# Editing a nanobody against an Actinoplanes deaminase

The target is a deaminase from Actinoplanes: MTPDELVRATITAAEDGMAAGEMPIGAVVEYGGEIIATAYTQDRRRQQRLVHADLLAMTDADGQLGWRPRTHPVRLAVNLEPCLMCMGAAMALRVDEVYFGLESPADGAADLGSVWNV

The starting nanobody, numbered sequentially rather than by an antibody scheme: QVQLQESGGGLVQAGGSLRLSCAASGNTSNTYAEGWYRQAPGKEREFVASILSGGSLVYADSVKGRFTISRDNAKNTVYLQMNSLKPEDTAVYYCAVIILEGTTEDDLREYWGQGTQVTVSS

Structure prediction before any mutation:
């Protein structure tokens, strides 16, 4: 999927979260050309400070991908820049590319992929 | 700091219309989202409608097609046009804004108005 399509999907997830009474933050994980996980922030519903949209989506994707060798990049998109906790989770999951914001990514989309190849 | 003042509430017959206004003052330069919530007696506050910073409009299912949210940037004011009002719409309506006071999801801050009463009689 294109970065614009991924960002649009995060906006839809953020809208669903807003309608559910949460802060309007949404996240998706894409693998093999498909979105495999979608989440919105659930801090209010769960009364927990750590259930961020991006962390929930990555946790779901981690369970699906498991320990098997990957044949495609893992891409995270979030409609707002991830916090330090969620960036740490993306590094631990070996996310290849991160997109964020409501506007198109700046010229650094390829550079973001380089930063996340640890 | 951000301060919000709602106005336009009142008593209206079922099927009628009201327009609520929310005037914002203070530093609103980094508005991330703005909208309306409502609370009926004995119930939890519930979401009604919102404008996200990218221009997306969000409505609760119970108000879709009847309520319209809009913004006048020159007046720094958000409006809620409420048509086809029902007795179930009776509540105190609260304006809220979410300000991004930093760069990440941890930097969102929510500000609330004091509320305006809407009463819809049958």
């Amino acid at each position: 999927m294109t970065p614009d399509e991924l960002v649009r999907a995060t906006i839809t997830a953020a809208e669903d979260g807003m309608a559910a009474g949460e802060m309007p933050i949404g996240a998706v994980v894409e693998y093999g050309g498909e979105i495999i996980a979608t989440a919105y922030t659930q801090d209010r519903r769960r009364q927990q400070r750590l259930v961020h949209a991006d962390l929930l989506a990555m946790t779901d994707a981690d369970g699906q991908l498991g320990w098997r060798p990957r044949t495609h990049p893992v891409r995270l998109a979030v409609n707002l820049e991830p916090c330090l906790m969620c960036m740490g989770a993306a590094m631990a999951l070996r996310v290849d590319e991160v997109y964020f914001g409501l506007e198109s990514p700046a010229d650094g989309a390829a550079d973001l992929g380089s930063v996340w190849n640890v | 700091q951000v301060q919000l003042q709602e106005s336009g509430g009142g008593l209206v017959q079922a099927g009628g219309s009201l327009r609520l206004s929310c005037a914002a003052s203070g530093n609103t330069s980094n508005t991330y989202a703005e909208g309306w919530y409502r609370q009926a007696p004995g119930k939890e506050r519930e979401f009604v409608a919102s404008i996200l910073s990218g221009g997306s409009l969000v409505y609760a299912d119970s108000v879709k097609g009847r309520f319209t949210i809009s913004r006048d940037n020159a007046k720094n004011t958000v409006y809620l046009q409420m048509n086809s009002l029902k007795p179930e719409d009776t509540a105190v309506y609260y304006c809220a804004v979410i300000i991004l006071e930093g760069t990440t999801e941890d930097d969102l801050r929510e500000y609330w108005g004091q509320g305006t009463q809407v009463t819809v009689s049958s």

Every structure and change in binding described here is a computed prediction, not a measurement.

## L52P

When L52P is introduced into the starting design, predicted binding declines. In CDR2, leucine rests against target P24, whereas proline only grazes target E15. Binder Y32 also loses its hydrogen bond to the target P24 backbone, so proline may disturb its neighbours too. The starting design remains the incumbent.

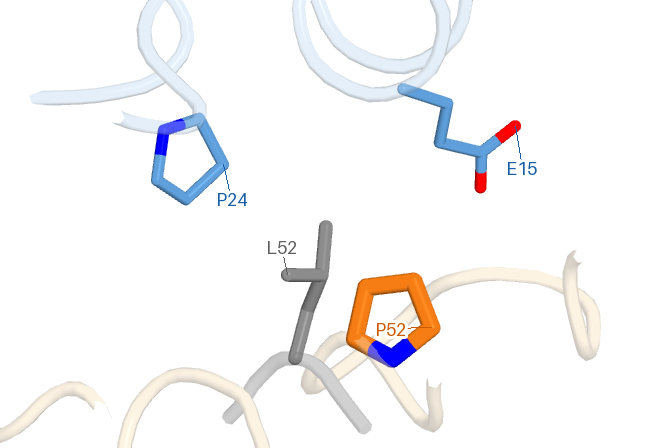
L52P beside target E15 and P24, with the old side chain gray, the new one orange and target residues blue. Throughout, dashed lines are the polar contacts of just the one model drawn; the text counts only contacts that most of the models share.

## S53W

When you put S53W into the binder, predicted affinity rises. This CDR2 serine has no lasting contact, but tryptophan reaches target I11, N79 and L102 and hydrogen-bonds to the target E103 backbone. The large ring probably helps by covering unused surface. S53W is carried forward.

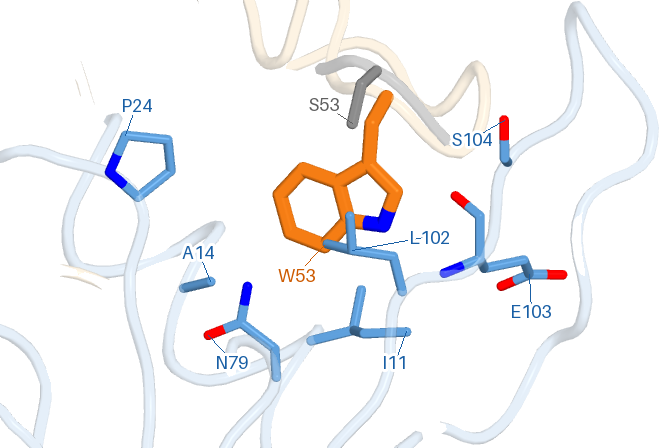
S53W among target I11, N79, L102 and E103.

## V58S, E105R and D106Y

Together, V58S, E105R and D106Y neither help nor hurt computed binding. Binder S58 keeps target E15 but gives up M18 and A19. In CDR3, R105 leaves target E81, P82 and C83, meets I25 and hydrogen-bonds to H52, while binder Y106 makes only glancing contact. The pose shifts, and new contacts with target A14 and M18 may offset the losses. The incumbent stays.

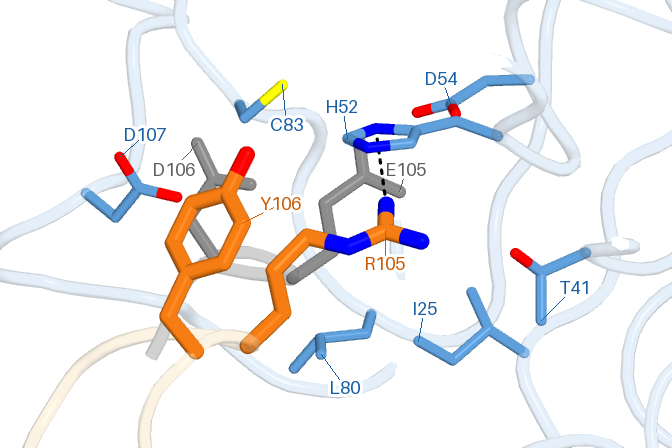
E105R and D106Y near target I25, H52, D54 and C83.

## S50Y, G54R and G55Q

Against the target, S50Y, G54R and G55Q make for a worse predicted binder. In CDR2, Y50 touches target M18 as serine does, while R54 merely brushes target P105, and Q55 target G108 and A109. The added bulk seems to buy little: binder F47 loses target M18, and binder Y32 loses its bond to target P24. None is kept.

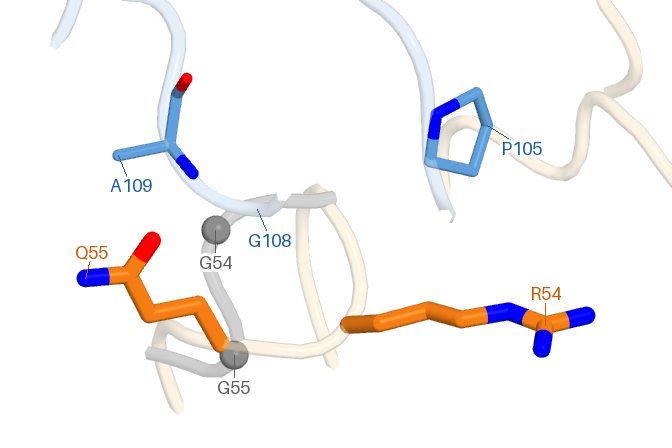
G54R and G55Q near target P105, G108 and A109, with the old binder laid onto the new pose.

## Y32R and D106N

When Y32R and D106N enter the incumbent, modelled binding declines. In CDR1, Y32 lies against target P24, L80 and L102 and hydrogen-bonds to N79 and the P24 backbone. Arginine trades all this for a salt bridge with target E103. Binder N106 still touches target C83, so losing the tyrosine is the likelier cause. Both edits are dropped.

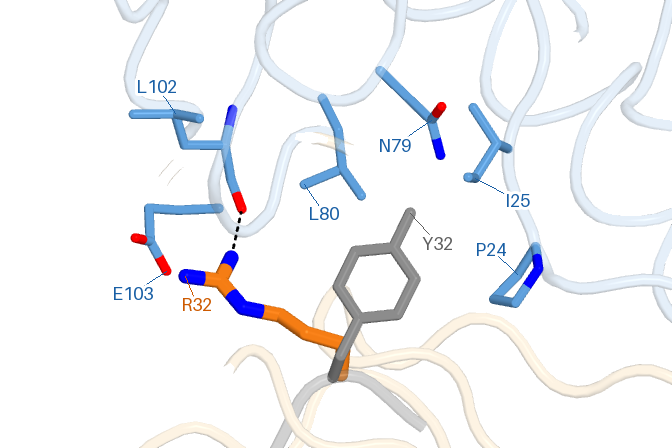
Y32R among target P24, N79, L80, L102 and E103.

## S50N, G55S and D106Y

With S50N, G55S and D106Y in the binder, expected affinity falls steeply. Binder N50 keeps target M18, S55 finds no stable partner, and Y106 meets target H52 and C83. The damage may be indirect, since binder W53 and E105 lose their hydrogen bonds to the backbones of target E103 and E81, respectively. The incumbent stands.

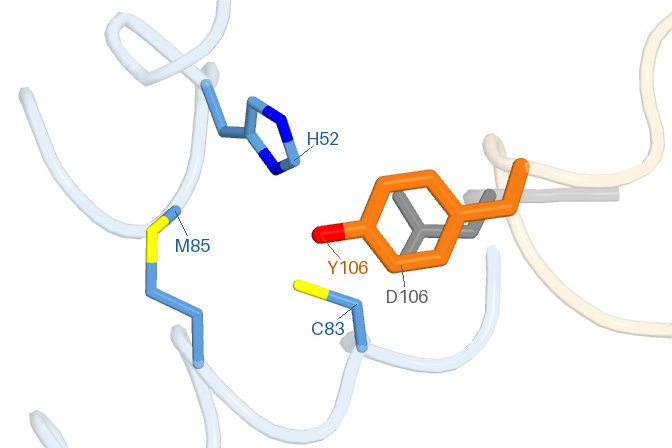
D106Y beside target H52, C83 and M85.

## L52I and S56T

The pair L52I and S56T greatly hurts predicted binding. Binder I52 adds contact with target M18, but T56 only leans on target E15, where serine makes a hydrogen bond. Binder V58 also loses target M18 and A19. These losses may outweigh the gain, though neither edit is isolated. Neither is kept.

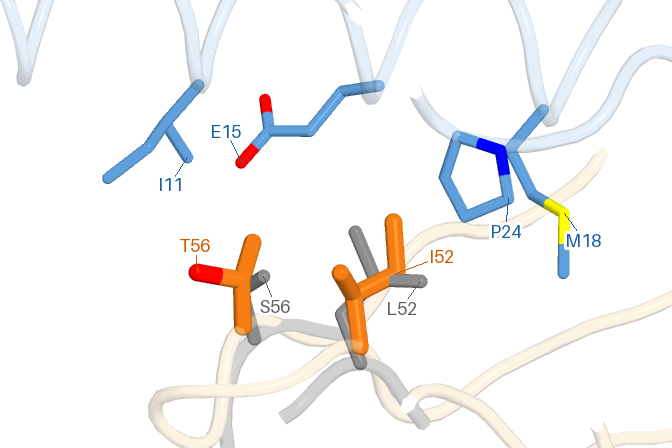
L52I and S56T near target E15, M18 and P24.

## L52P, V58D and L108Q

L52P, V58D and L108Q make for a far worse binder in the prediction. No reliable pose emerges, so the new contacts are unknown. In the incumbent, L52 covers target E15 and P24, V58 covers target E15, M18 and A19, and L108 covers target M23, I25 and L80. Removing so much hydrophobic packing plausibly undoes the interface. The variant is discarded.

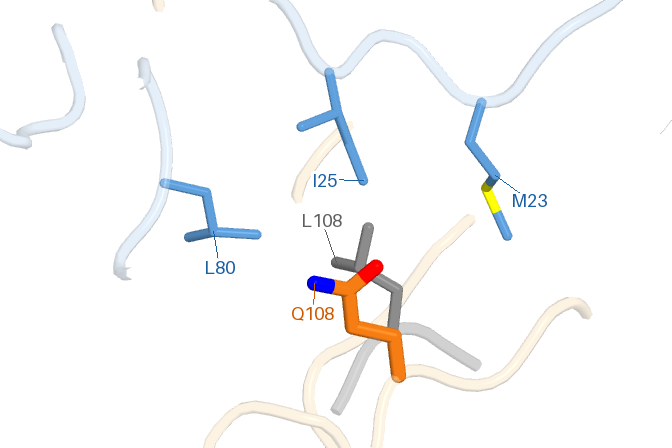
L108Q near target M23, I25 and L80, with the variant laid onto the earlier design's pose.

## T103Y and E105L

When T103Y and E105L are introduced, computed binding declines sharply. The pose is again too uncertain to interpret. In the incumbent's CDR3, T103 only skims target L80 and E81, while E105 sits against target H52, P82 and C83 and bonds to the E81 and C83 backbones. Disrupting that attachment is a possible cause. The incumbent remains.

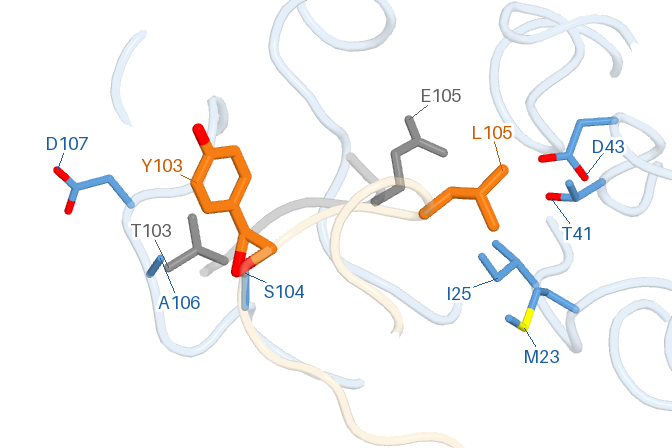
T103Y and E105L with target M23, I25, T41, D43 and D107.

## W53G, I98W and D106Y

When you put W53G, I98W and D106Y into the binder, predicted affinity rises. Glycine surrenders the contacts with target I11, N79 and L102, and binder Y106 hardly reaches target C83. In CDR3, however, W98 spans target M18, M23 and P24, where isoleucine touches only M23.

The pose shifts. Binder Y32 leaves target P24, binder A33 settles against target M18 and P24, and framework Y37 bonds to the target M18 backbone. Fuller coverage of this hydrophobic patch may explain the gain. All three edits pass into the new incumbent.

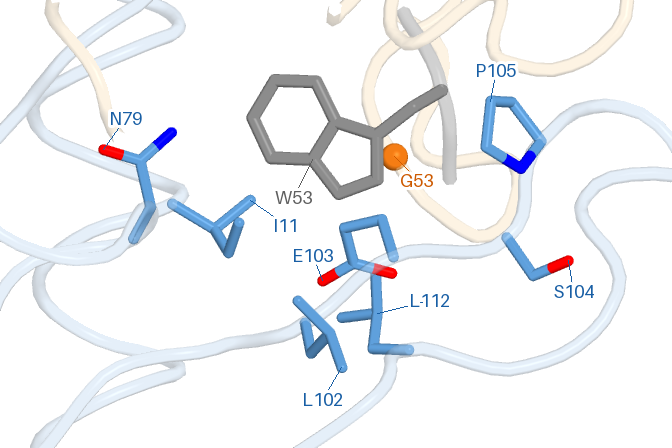
W53G near target I11, N79, L102 and E103.

## T31V, L52D and G54I

The combination of T31V, L52D and G54I hurts modelled binding. Binder L52 now covers target A14, E15, M18 and P24. Aspartate loses this packing and puts a negative charge beside target E15, which also loses its bond to binder S56. Binder I54 gains target I11, apparently too little to compensate, and V31 has no lasting contact. None is retained.

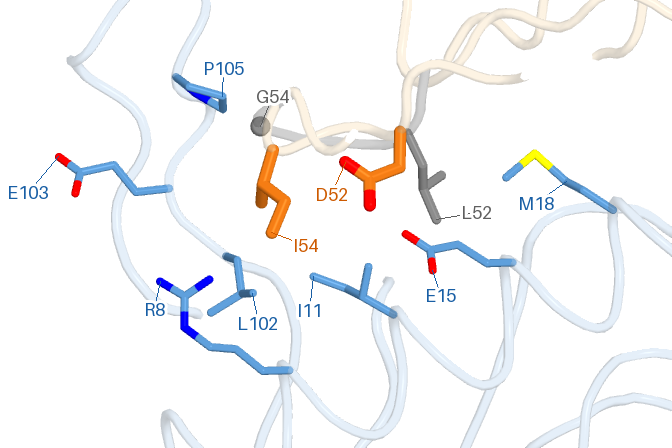
L52D and G54I near target I11, E15, M18 and E103.

## E105R

Against the target, E105R alone makes for a far worse predicted binder. Arginine looks attractive, since it removes a like charge near target D54 and forms a salt bridge with target D43. Yet it abandons target P82 and C83 and the bonds to the E81 and C83 backbones, while binder W98 and E110 lose target M23. Fit seems to outweigh charge here, although the edit is tolerated earlier alongside V58S and D106Y. Glutamate stays.

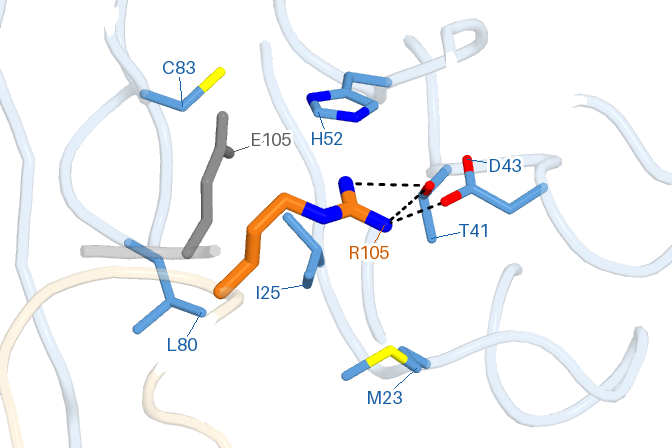
E105R among target I25, T41, D43, H52 and C83.

## W98I, L100F and E110D

When W98I, L100F and E110D enter CDR3, expected binding drops a long way. Binder F100 gains target L80 and P105, and D110 keeps the salt bridge with target R44, but I98 loses target M23. The pose shifts, taking binder A33 off target M18 and P24. The missing tryptophan is the main suspect, and the incumbent stands.

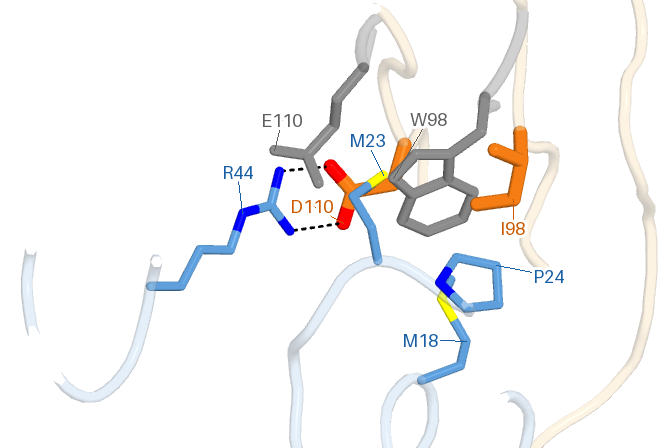
W98I and E110D beside target M18, M23, P24 and R44.

## G53I and W98I

With G53I and W98I, computed affinity falls sharply. Binder I53 reaches target L102, but I98 holds only target M23. As the pose shifts, binder A33 loses its packing and Y37 its bond to the target M18 backbone. Both variants with W98I share these losses, suggesting that the large ring supports the pose. Neither edit is kept.

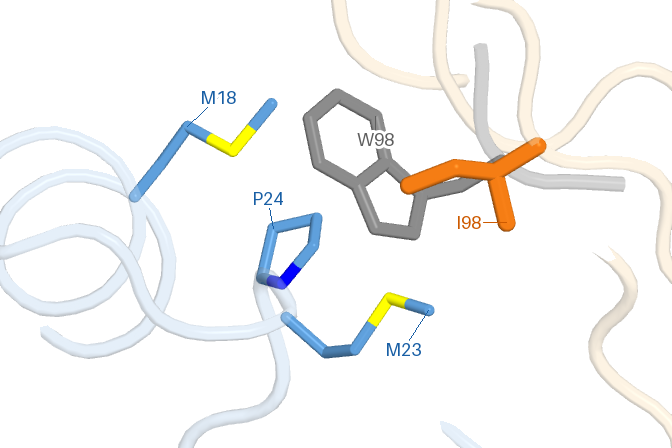
W98I beside target M18, M23 and P24.

## L52I and V58S

Together, L52I and V58S help predicted binding. Binder I52 touches target A14, E15, M18 and P24 just as leucine does, and S58 meets target E15 as valine does, while binder A33 loses target M18. The contacts do not explain the gain. L52I fares badly with S56T in an earlier incumbent, so context appears to matter. Both edits are carried forward.

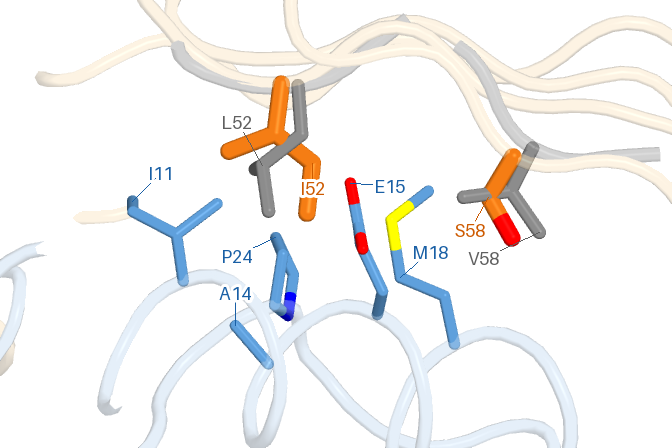
L52I and V58S near target A14, E15, M18 and P24.

## I52F, E105Y and E110Q

I52F, E105Y and E110Q make for a much worse modelled binder. Binder F52 adds target I11, but Y105 loses the hold on target E81, P82 and C83, and neutral Q110 cannot keep the salt bridge with target R44. Losing both CDR3 attachments probably outweighs the extra packing. The incumbent remains.

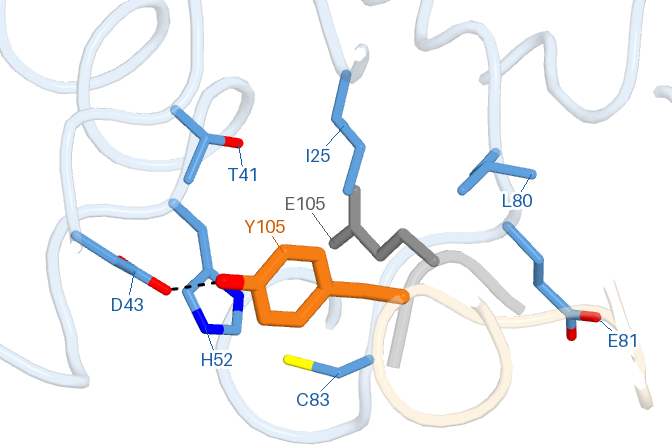
E105Y near target I25, H52, E81 and C83.

## T31L and S56N

When T31L and S56N are introduced, predicted binding holds steady. Binder L31 has no stable contact. Binder N56 exchanges the hydrogen bond with target E15 for one with target R8 and touches target I11, apparently an even trade. The incumbent is unchanged.

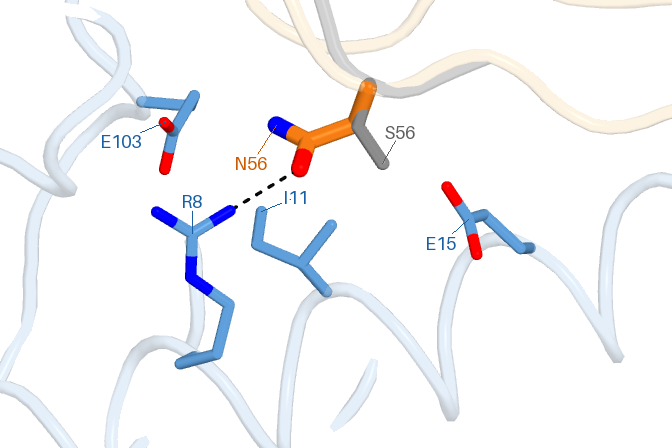
S56N near target R8, I11 and E15.

## E105Y

When you put E105Y alone into the binder, expected affinity falls. Tyrosine lies against target I25 and H52 and hydrogen-bonds to target T41, but gives up target E81, P82 and C83. The ring seems unable to replace glutamate's fit against that loop. The edit is dropped.

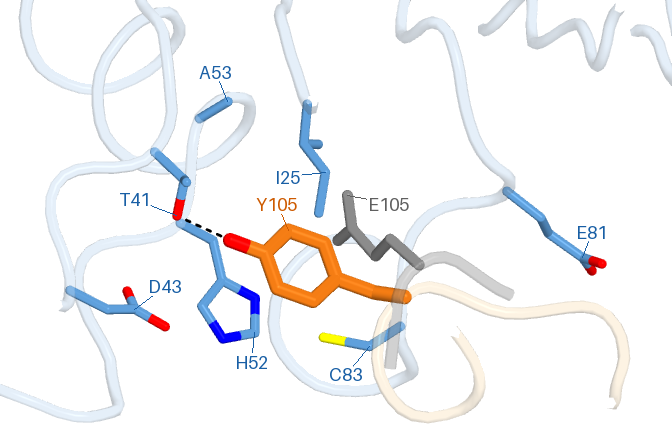
E105Y among target I25, T41, H52, E81 and C83.

## What this target wants from a binder

The best design carries L52I, S53G, V58S, I98W and D106Y. It is predicted to bind far better than the starting nanobody, with a confidently modelled interface.

Its sequence is: QVQLQESGGGLVQAGGSLRLSCAASGNTSNTYAEGWYRQAPGKEREFVASIIGGGSLSYADSVKGRFTISRDNAKNTVYLQMNSLKPEDTAVYYCAVWILEGTTEYDLREYWGQGTQVTVSS

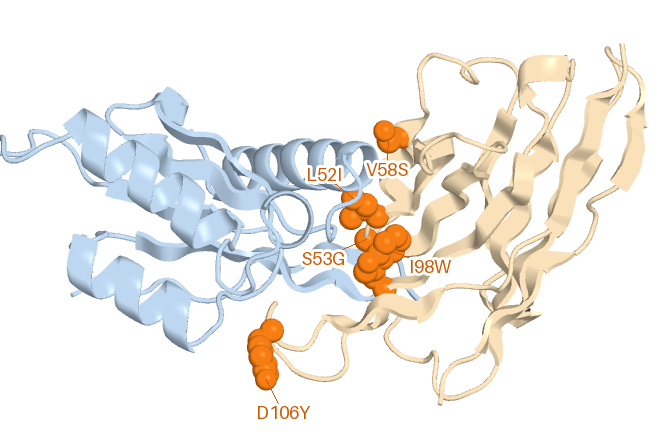
The final complex, with the target pale blue, the binder pale orange and side chains that differ from the start as orange spheres.

The predictions favor hydrophobic cover over target M18, M23 and P24: tryptophan at binder position 98 and an aliphatic side chain at 52, supported by binder A33, F47 and L108. Tryptophan at 53 helps in the earlier pose, but the best design does without it.

Around this patch, they favor polar attachments: binder Y32 to target N79, Y37 to the target M18 backbone, a small hydrogen-bonding residue at 56, and E110 to target R44. Glutamate is preferred at binder position 105, against target E81 to C83, despite nearby target D54.

They disfavor proline at binder position 52 and, as lone edits, arginine or tyrosine at 105. Aspartate at 52, arginine at 32 and a return to isoleucine at 98 also look best avoided, although that evidence comes only from combined edits.